The target is an HD domain-containing protein from Candidatus Saccharibacteria.

Target sequence: MERDHISKFAYDRHLIEKALFFLSNALQESGHNTKPVMLHSIQVAEMLWERGFSEDTVIAAVLHDVVEDTDVTIEEVKQAFGVQVAHYVDVLTISDSQDIKRSFDRAAELGSEVLSIRAAGLIQNSYYYSLAPSDMKERLHDKFAYFMELSDGLLDDSLTVELKKAYAQNVANLC

Starting minibinder: SYRPQLTRILAQIVDFLHPANPEAVKGKLYRKLKPQTADEMFALIIAVAAAKDPKEELKRFLS

Computed backbone of the complex, before any changes:
């Protein structure tokens, strides 16, 4: 699995294109166009794709906010992309914003694939933490710090380096 | 052909970048996309998203 880099560019692009079309349609129908959800999702997926994660993991990364941010259901994701992608997206969907630590714990319990999607999402989001309202900055710091401790030793080396770099650059002095 | 779907994604990216005149930017985008293949349009989407400054990368394509 870890060495199953898709060597044929057209095949990878076709699967990625399908996921992007699904996300794009969901965002259009919801009227959700004031946040950079499309860019965020592509950047998260690209971090994982470059590191050789499985196609299901990369597709789940494209779609990781689709249930949370749109009217799309887990069943619709399952019908379009299969049970594994839908399961990953379900674990990645926060049903209670006050319980983010439980969501992280569930990702760690499921495995390094889903945990790595969470890591990539945190890294990408951290570049925007300085723009957050000041009353949210302590929560953002605590969330990132909790994830770093939880994920210690559970991510591949390259992603661990990026997570530590993002902490130093965007999180350590946030408060 | 996936060109219409790829065009829609690029138009959504324009909207997400909040330009002063999004319709003028999209009009220029559509003209610049006409000679592009679906493969080239996909590559543009990834290049813009992976860039350090997506807004600047898009501006380079549109210039």
């Amino acid at each position: 699995m870890e060495r199953d880099h898709i060597s044929k560019f057209a095949y990878d692009r076709h699967l990625i294109e399908k996921a992007l079309f699904f996300l794009s349609n969901a965002l259009q129908e919801s009227g959700h166009n004031t946040k950079p959800v499309m860019l965020h999702s592509i950047q998260v997926a690209e971090m994982l794709w470059e590191r050789g994660f499985s196609e299901d993991t990369v597709i789940a990364a494209v779609l990781h906010d689709v249930v949370e941010d749109t009217d799309v259901t887990i069943e619709e994701v399952k019908q379009a992309f299969g049970v594994q992608v839908a399961h990953y997206v379900d674990v990645l969907t926060i049903s209670d914003s006050q319980d983010i630590k439980r969501s992280f714990d569930r990702a760690a319990e499921l495995g390094s694939e889903v945990l790595s999607i969470r890591a990539a999402g945190l890294i990408q989001n951290s570049y925007y933490y300085s723009l957050a309202p000041s009353d949210m900055k302590e929560r953002l710091h605590d969330k990132f710090a909790y994830f770093m401790e939880l994920s210690d030793g559970l991510l591949d080396d390259s992603l661990t380096v990026e997570l530590k770099k993002a902490y130093a650059q965007n999180v350590a002095n946030l408060c | 052909s996936y060109r219409p779907q790829l065009t829609r994604i690029l138009a959504q990216i324009v909207d997400f970048l909040h330009p002063a005149n999004p319709e003028a930017v999209k009009g220029k985008l559509y003209r610049k996309l006409k000679p592009q293949t679906a493969d080239e349009m996909f590559a543009l989407i990834i290049a813009v998203a992976a860039a350090k400054d997506p807004k600047e990368e898009l501006k380079r394509f549109l210039s």

Nothing here is measured in a lab: every structure and every outcome is a computer prediction.

## Round 1: D39->W

Binder D39, on helix 3, forms a salt bridge with target R13. How does D39->W change binding? It is predicted to erode it, so the starting design remains the parent, the best design so far. The variant has no reliable placement on the target, probably because tryptophan cannot replace the charge pairing.

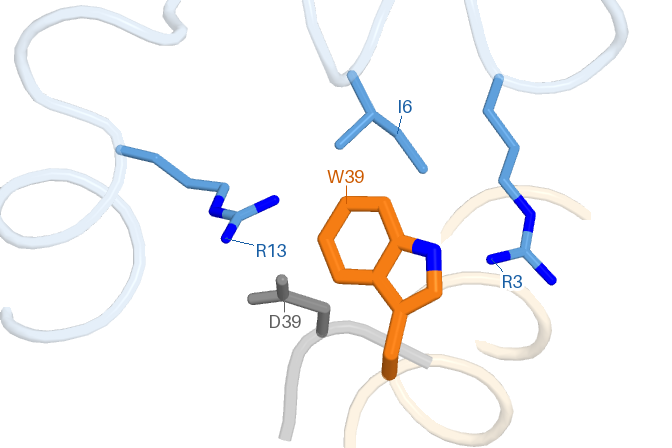
D39->W near target R3, I6 and R13, with the old side chain gray, the new one orange and target residues blue. Each close-up shows one of several predicted models, with close polar atoms joined by dashes; the text follows the consensus of the predictions, so the two can differ.

## Round 2: F42->R

Binder F42, also on helix 3, rests against target R13 and E17. Which binds more strongly, F42->R or the parent? The parent, by prediction. The variant's position is uncertain, but arginine gives up an aromatic surface and may bring positive charge too close to target R13.

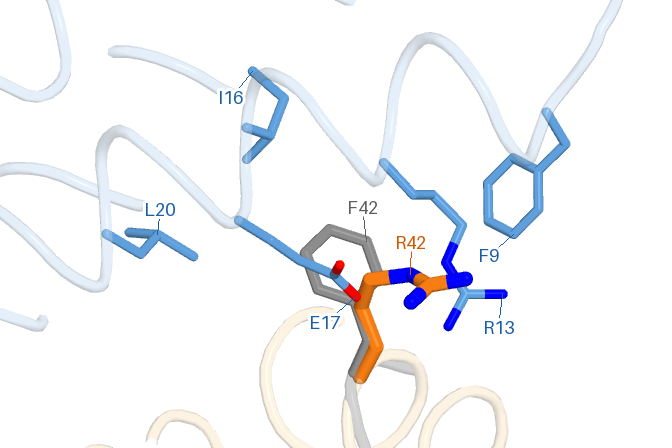
F42->R laid onto the parent's pose, beside target R13, E17 and L20.

## Round 3: Y2->K, Q5->I, Q12->L

On binder helix 1, Y2 hydrogen-bonds to target H14, Y2 and Q5 touch target F21, and Q12 hydrogen-bonds to target S24. Do Y2->K, Q5->I and Q12->L together make binding more or less avid? Less avid, in the prediction, with no dependable pose. Lost hydrogen bonds may contribute, though no single mutation can be blamed.

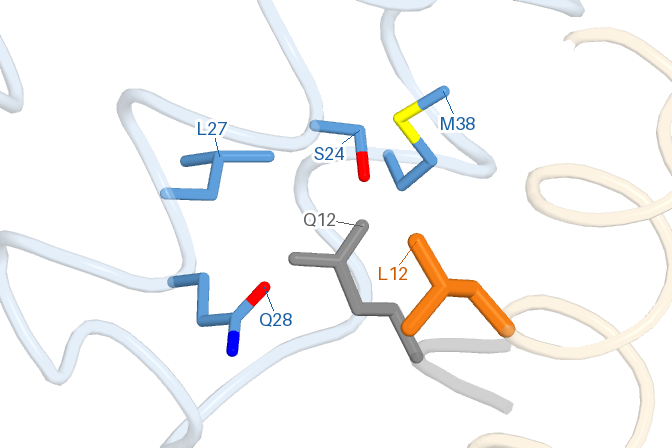
Q12->L with target S24, L27, Q28 and M38.

## Round 4: Q12->T

Binder Q12 hydrogen-bonds to both the side chain and the backbone of target S24. Is Q12->T likely to hurt the interaction? Yes, predicted binding falls, and the complex becomes uncertain. Threonine is still polar, but presumably too short to reach the same partners.

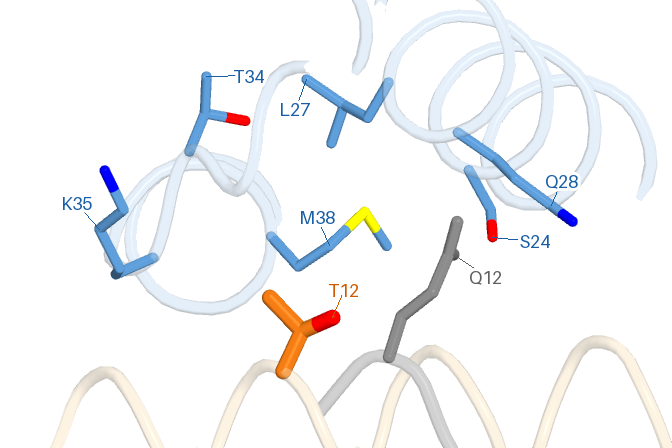
Q12->T with target S24, L27, Q28 and M38.

## Round 5: A51->W

Binder A51 sits in a loop and only grazes target Q43. True or false: A51->W binds less tightly than the parent? True, as modelled. No convincing pose emerges, and the alanine's faint contact does not explain the loss.

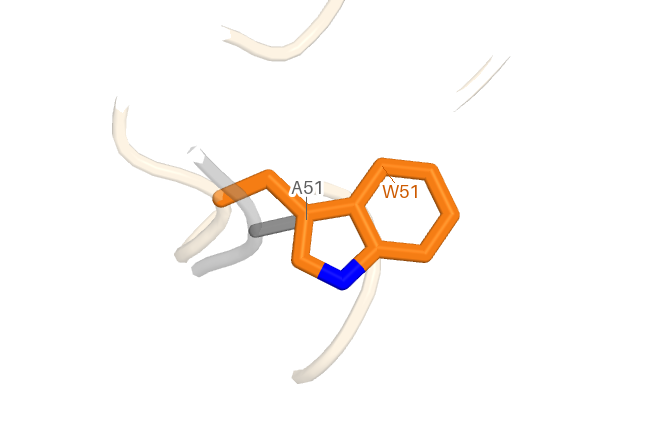
A51->W, with no target residue close enough to draw.

## Round 6: I13->M

Binder I13, on helix 1, just brushes target M38. Does I13->M bring stronger binding? Yes, stronger binding is predicted, and this variant becomes the parent.

The methionine lightly touches target M38, L39 and I42. Elsewhere, binder R8 gains contact with target N25 and Q28, and binder Q12 meets target M38 as binder F16 leaves it. The benefit may come from a small resettling of the helix.

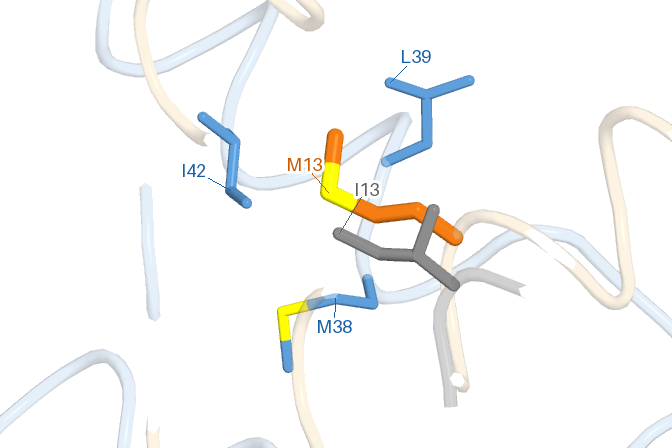
I13->M with target M38, L39 and I42.

## Round 7: Y2->W, R8->Y, F42->Y

Binder Y2 touches target F21, binder R8 hydrogen-bonds to target S24 and Q28, and binder F42 meets target I6, R13 and E17. What do Y2->W, R8->Y and F42->Y do to binding? They are predicted to erode it badly, leaving no trustworthy pose. Added bulk or the loss of arginine's hydrogen bonds could be responsible.

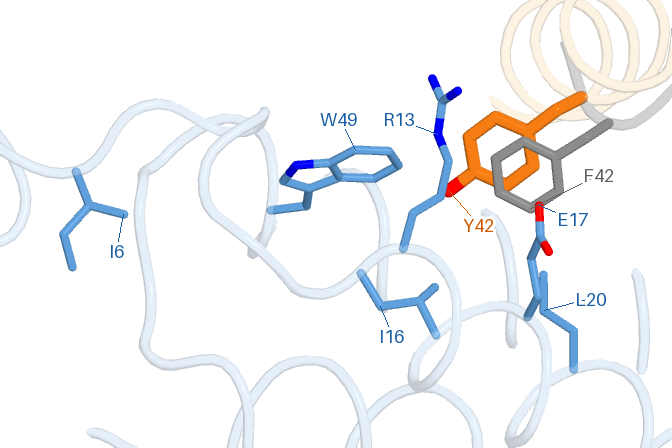
F42->Y among target I6, R13, E17, L20 and W49.

## Round 8: L6->I

Binder L6, on helix 1, leans on target F21. Which ranks higher, L6->I or the parent? The parent is predicted to bind far more strongly. Isoleucine still touches target F21, and binder F42 even gains target L20, so the contacts do not explain the drop. Branching next to the backbone may suit this helical site poorly.

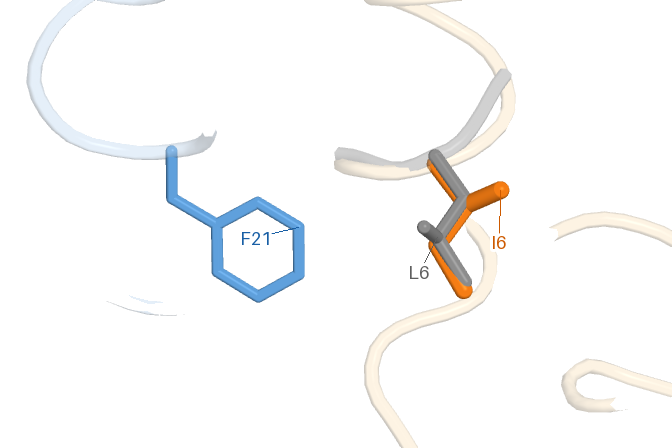
L6->I beside target F21.

## Round 9: F16->W

Binder F16, on helix 1, lies against target P36, L39 and Y128. Would F16->W bind more or less avidly? Much less avidly, the prediction says. The variant cannot be placed with confidence, perhaps because the larger ring system does not fit here.

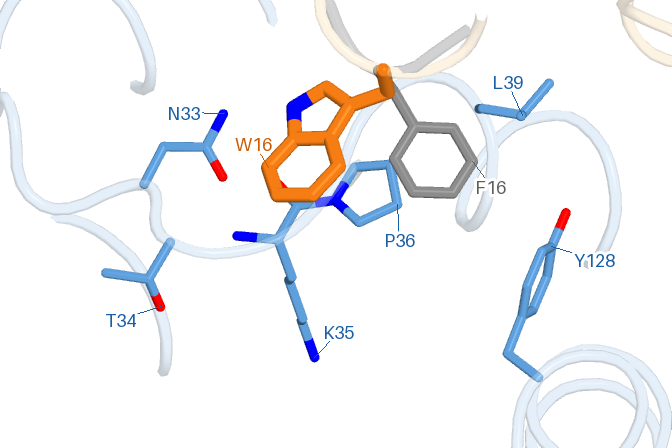
F16->W near target K35, P36, L39 and Y128.

## Round 10: Q5->V

Binder Q5 lies along target F21. Is Q5->V likely to do harm? Yes, computed binding weakens. Valine keeps that contact, while binder R8 shifts a hydrogen bond from target Q28 to N25 and binder F42 trades target I6 for L20. These swaps offer no clear cause, though valine's poor helix-forming tendency could matter.

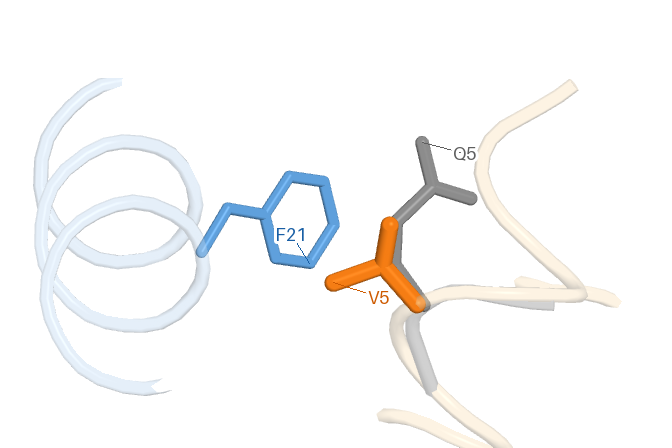
Q5->V beside target F21.

## Round 11: L17->I, F42->D, A50->R

Binder L17 touches target L39, binder F42 covers target I6, R13 and E17, and binder A50 meets target E46. True or false: combining L17->I, F42->D and A50->R loosens binding? True, by a wide predicted margin, and the pose is unresolved. Aspartate near target E17 is a plausible culprit, but the mutations are not separated.

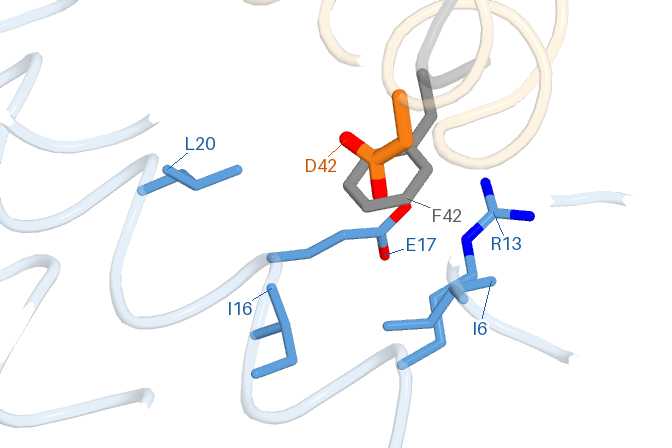
F42->D laid onto the parent's pose, near target I6, R13, E17 and L20.

## Round 12: A49->S

Binder A49, on helix 3, nestles against target I42, and its backbone hydrogen-bonds to target Q43. Does A49->S strengthen binding? No, predicted binding weakens. Serine keeps target I42 and hydrogen-bonds to target E46, but binder A50 loses its contact with that glutamate. The new bond may not repay the cost of partly burying a hydroxyl.

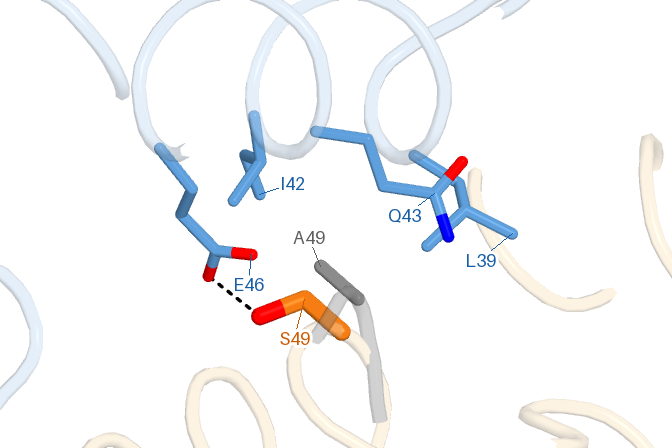
A49->S with target L39, I42, Q43 and E46.

## Round 13: F16->D

Binder F16 still presents its ring to target P36, L39 and Y128. How does F16->D change binding? It boosts predicted binding greatly, and the mutation joins the parent.

Aspartate stays against target P36 and L39 and hydrogen-bonds to the backbone of target M38 and L39. These residues sit in the first turn of a helix, where free backbone NH groups typically welcome a negative charge, which likely explains the gain. Binder M13 also settles against target L39 and I42, and binder I45 reaches target I42. Binder F42 loses target I6, and binder A49 loses its hydrogen bond to target Q43.

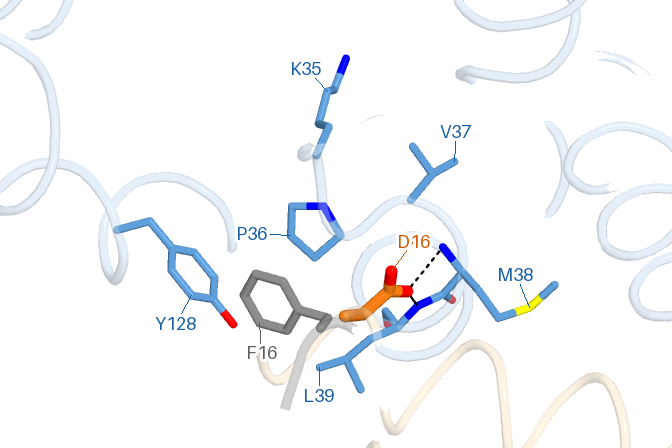
F16->D with target P36, V37, M38 and L39.

## Round 14: D15->S, D16->V, A50->R

Binder D15 has no lasting target contact, binder D16 holds the backbone of target M38 and L39, and binder A50 touches target E46. Which is stronger, the parent or a variant with D15->S, D16->V and A50->R? The prediction favors the parent.

Serine skims target N33, and valine touches target P36 but cannot make aspartate's hydrogen bonds. Arginine forms salt bridges with target E46 and E50 and hydrogen-bonds to the backbone of target I6. Other contacts shift too, but losing the aspartate at 16 plausibly outweighs the gains.

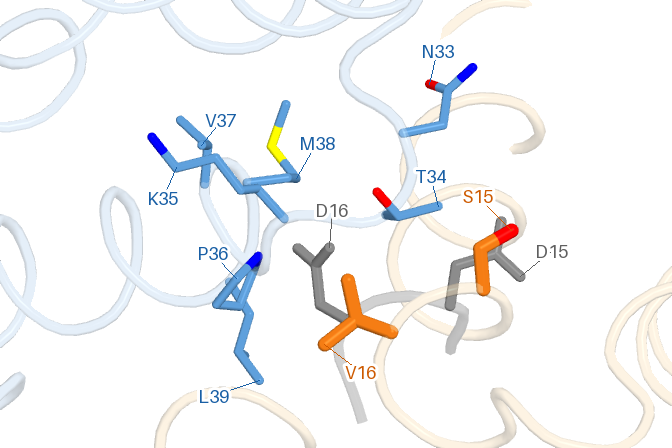
D16->V and D15->S near target N33, P36, M38 and L39.

## Round 15: A49->N

Binder A49 now sits against target I42 and Q43. Does A49->N bind more or less avidly than the parent? Far less avidly, as computed, with no well-defined pose. Taken with the serine result, this suggests a snug site that prefers a small, nonpolar side chain.

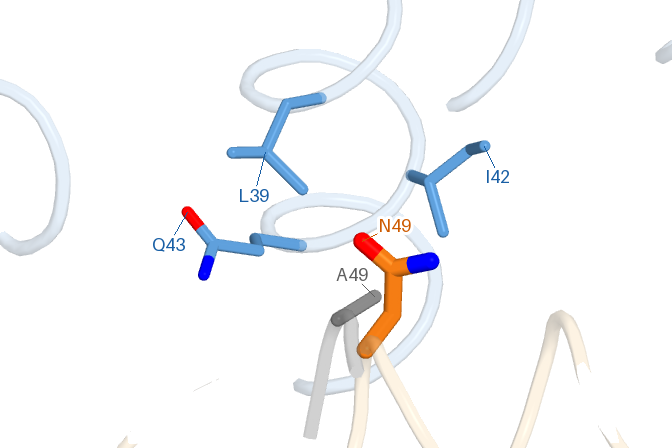
A49->N with target L39, I42 and Q43.

## Round 16: Y2->R, L6->F, M13->I

Binder Y2 and L6 both touch target F21, while binder M13 meets target L39 and I42. Are Y2->R, L6->F and M13->I likely to hurt? No, together they are predicted to help, and all three pass into the parent.

Arginine forms a salt bridge with target E17, despite lying near the like charge of target R13. Phenylalanine spans target E17 and F21, isoleucine keeps target L39, and binder F42 gains target L20. Since methionine beat isoleucine in round 6, the gain probably comes from position 2 or 6, but neither mutation is tested alone.

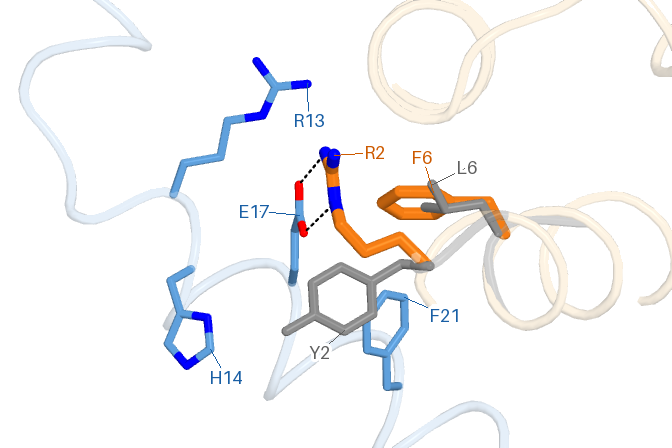
Y2->R and L6->F with target R13, H14, E17 and F21.

## Round 17: Q5->G

Binder Q5 still rests on target F21. True or false: Q5->G binds less tightly than the parent? True, and the predicted loss is large, with the binder's placement in doubt. Glycine has no side chain to offer the target's ring and probably destabilizes helix 1 as well.

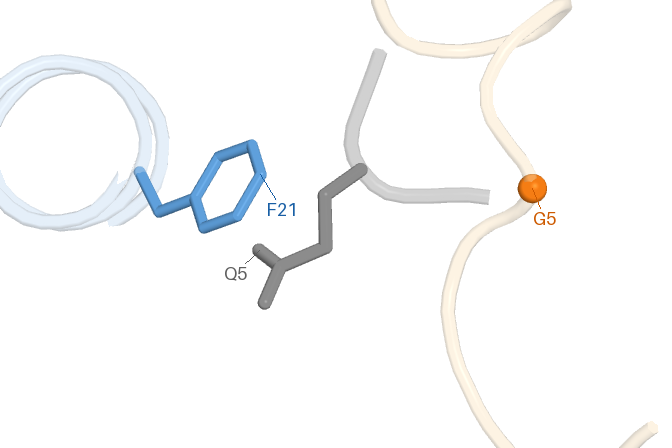
Q5->G laid onto the parent's pose, beside target F21.

## Round 18: L17->F

Binder L17, on helix 1, contacts target L39. Does L17->F bring stronger binding? No, predicted binding roughly matches the parent's, so leucine stays. Phenylalanine touches the same target residue and finds no new partner, so its extra bulk seems tolerated but unused.

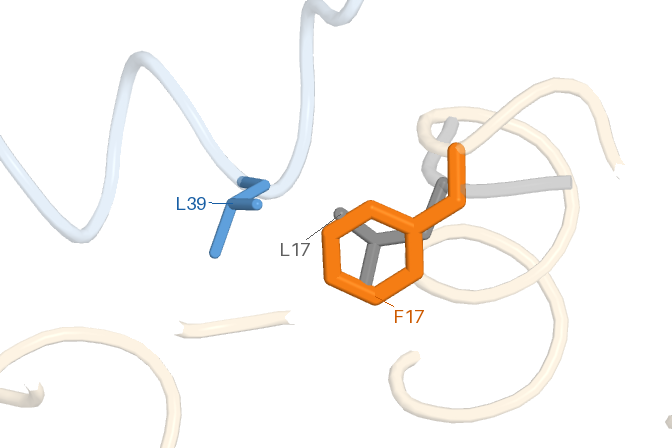
L17->F beside target L39.

## Round 19: R8->W, L17->M, F42->H

Binder R8 hydrogen-bonds to target S24, binder L17 touches target L39, and binder F42 fits among target R13, E17, L20 and W49. What do R8->W, L17->M and F42->H do to binding? They are predicted to erode it sharply, and no credible pose remains. Position 17 has tolerated a hydrophobic swap, so the other two mutations are likelier causes, though neither is isolated.

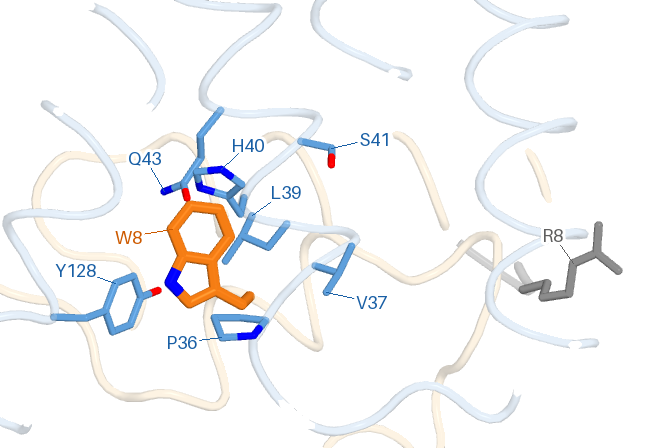
R8->W laid onto the parent's pose, with target P36, V37, L39, H40 and Y128.

## What this target wants

The best design in the series is the round 16 variant, predicted to bind far better than the start. It differs from the start by Y2->R, L6->F and F16->D.

Final sequence: SRRPQFTRILAQIVDDLHPANPEAVKGKLYRKLKPQTADEMFALIIAVAAAKDPKEELKRFLS

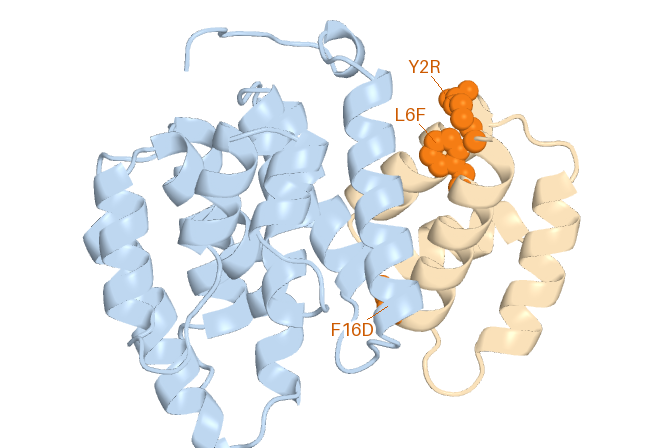
The final complex, with the target pale blue, the binder pale orange and side chains that differ from the start as orange spheres.

The predictions favor an interface built on binder helices 1 and 3. Their clearest preference is aspartate at binder position 16, where it can accept hydrogen bonds from the backbone of target M38 and L39. Aromatic rings fare much worse there.

Around target F21, they favor binder Q5 and F6, with binder I9 alongside and binder R2 pairing with target E17. The evidence for R2 and F6 is joint, and I9 is never varied. Target S24 appears to want long hydrogen-bonding side chains, supplied by binder R8 and Q12. Target L39 accepts hydrophobic neighbors: methionine or isoleucine at binder position 13, and leucine or phenylalanine at 17.

On binder helix 3, the predictions favor aspartate at 39 to pair with target R13, phenylalanine at 42 against target R13, E17, L20 and W49, and a small alanine at 49 against target I42.

On the binder, they argue against glycine or valine at 5, isoleucine at 6, threonine at 12, charge at 42, polar side chains at 49, and tryptophan at 16, 39 or 51.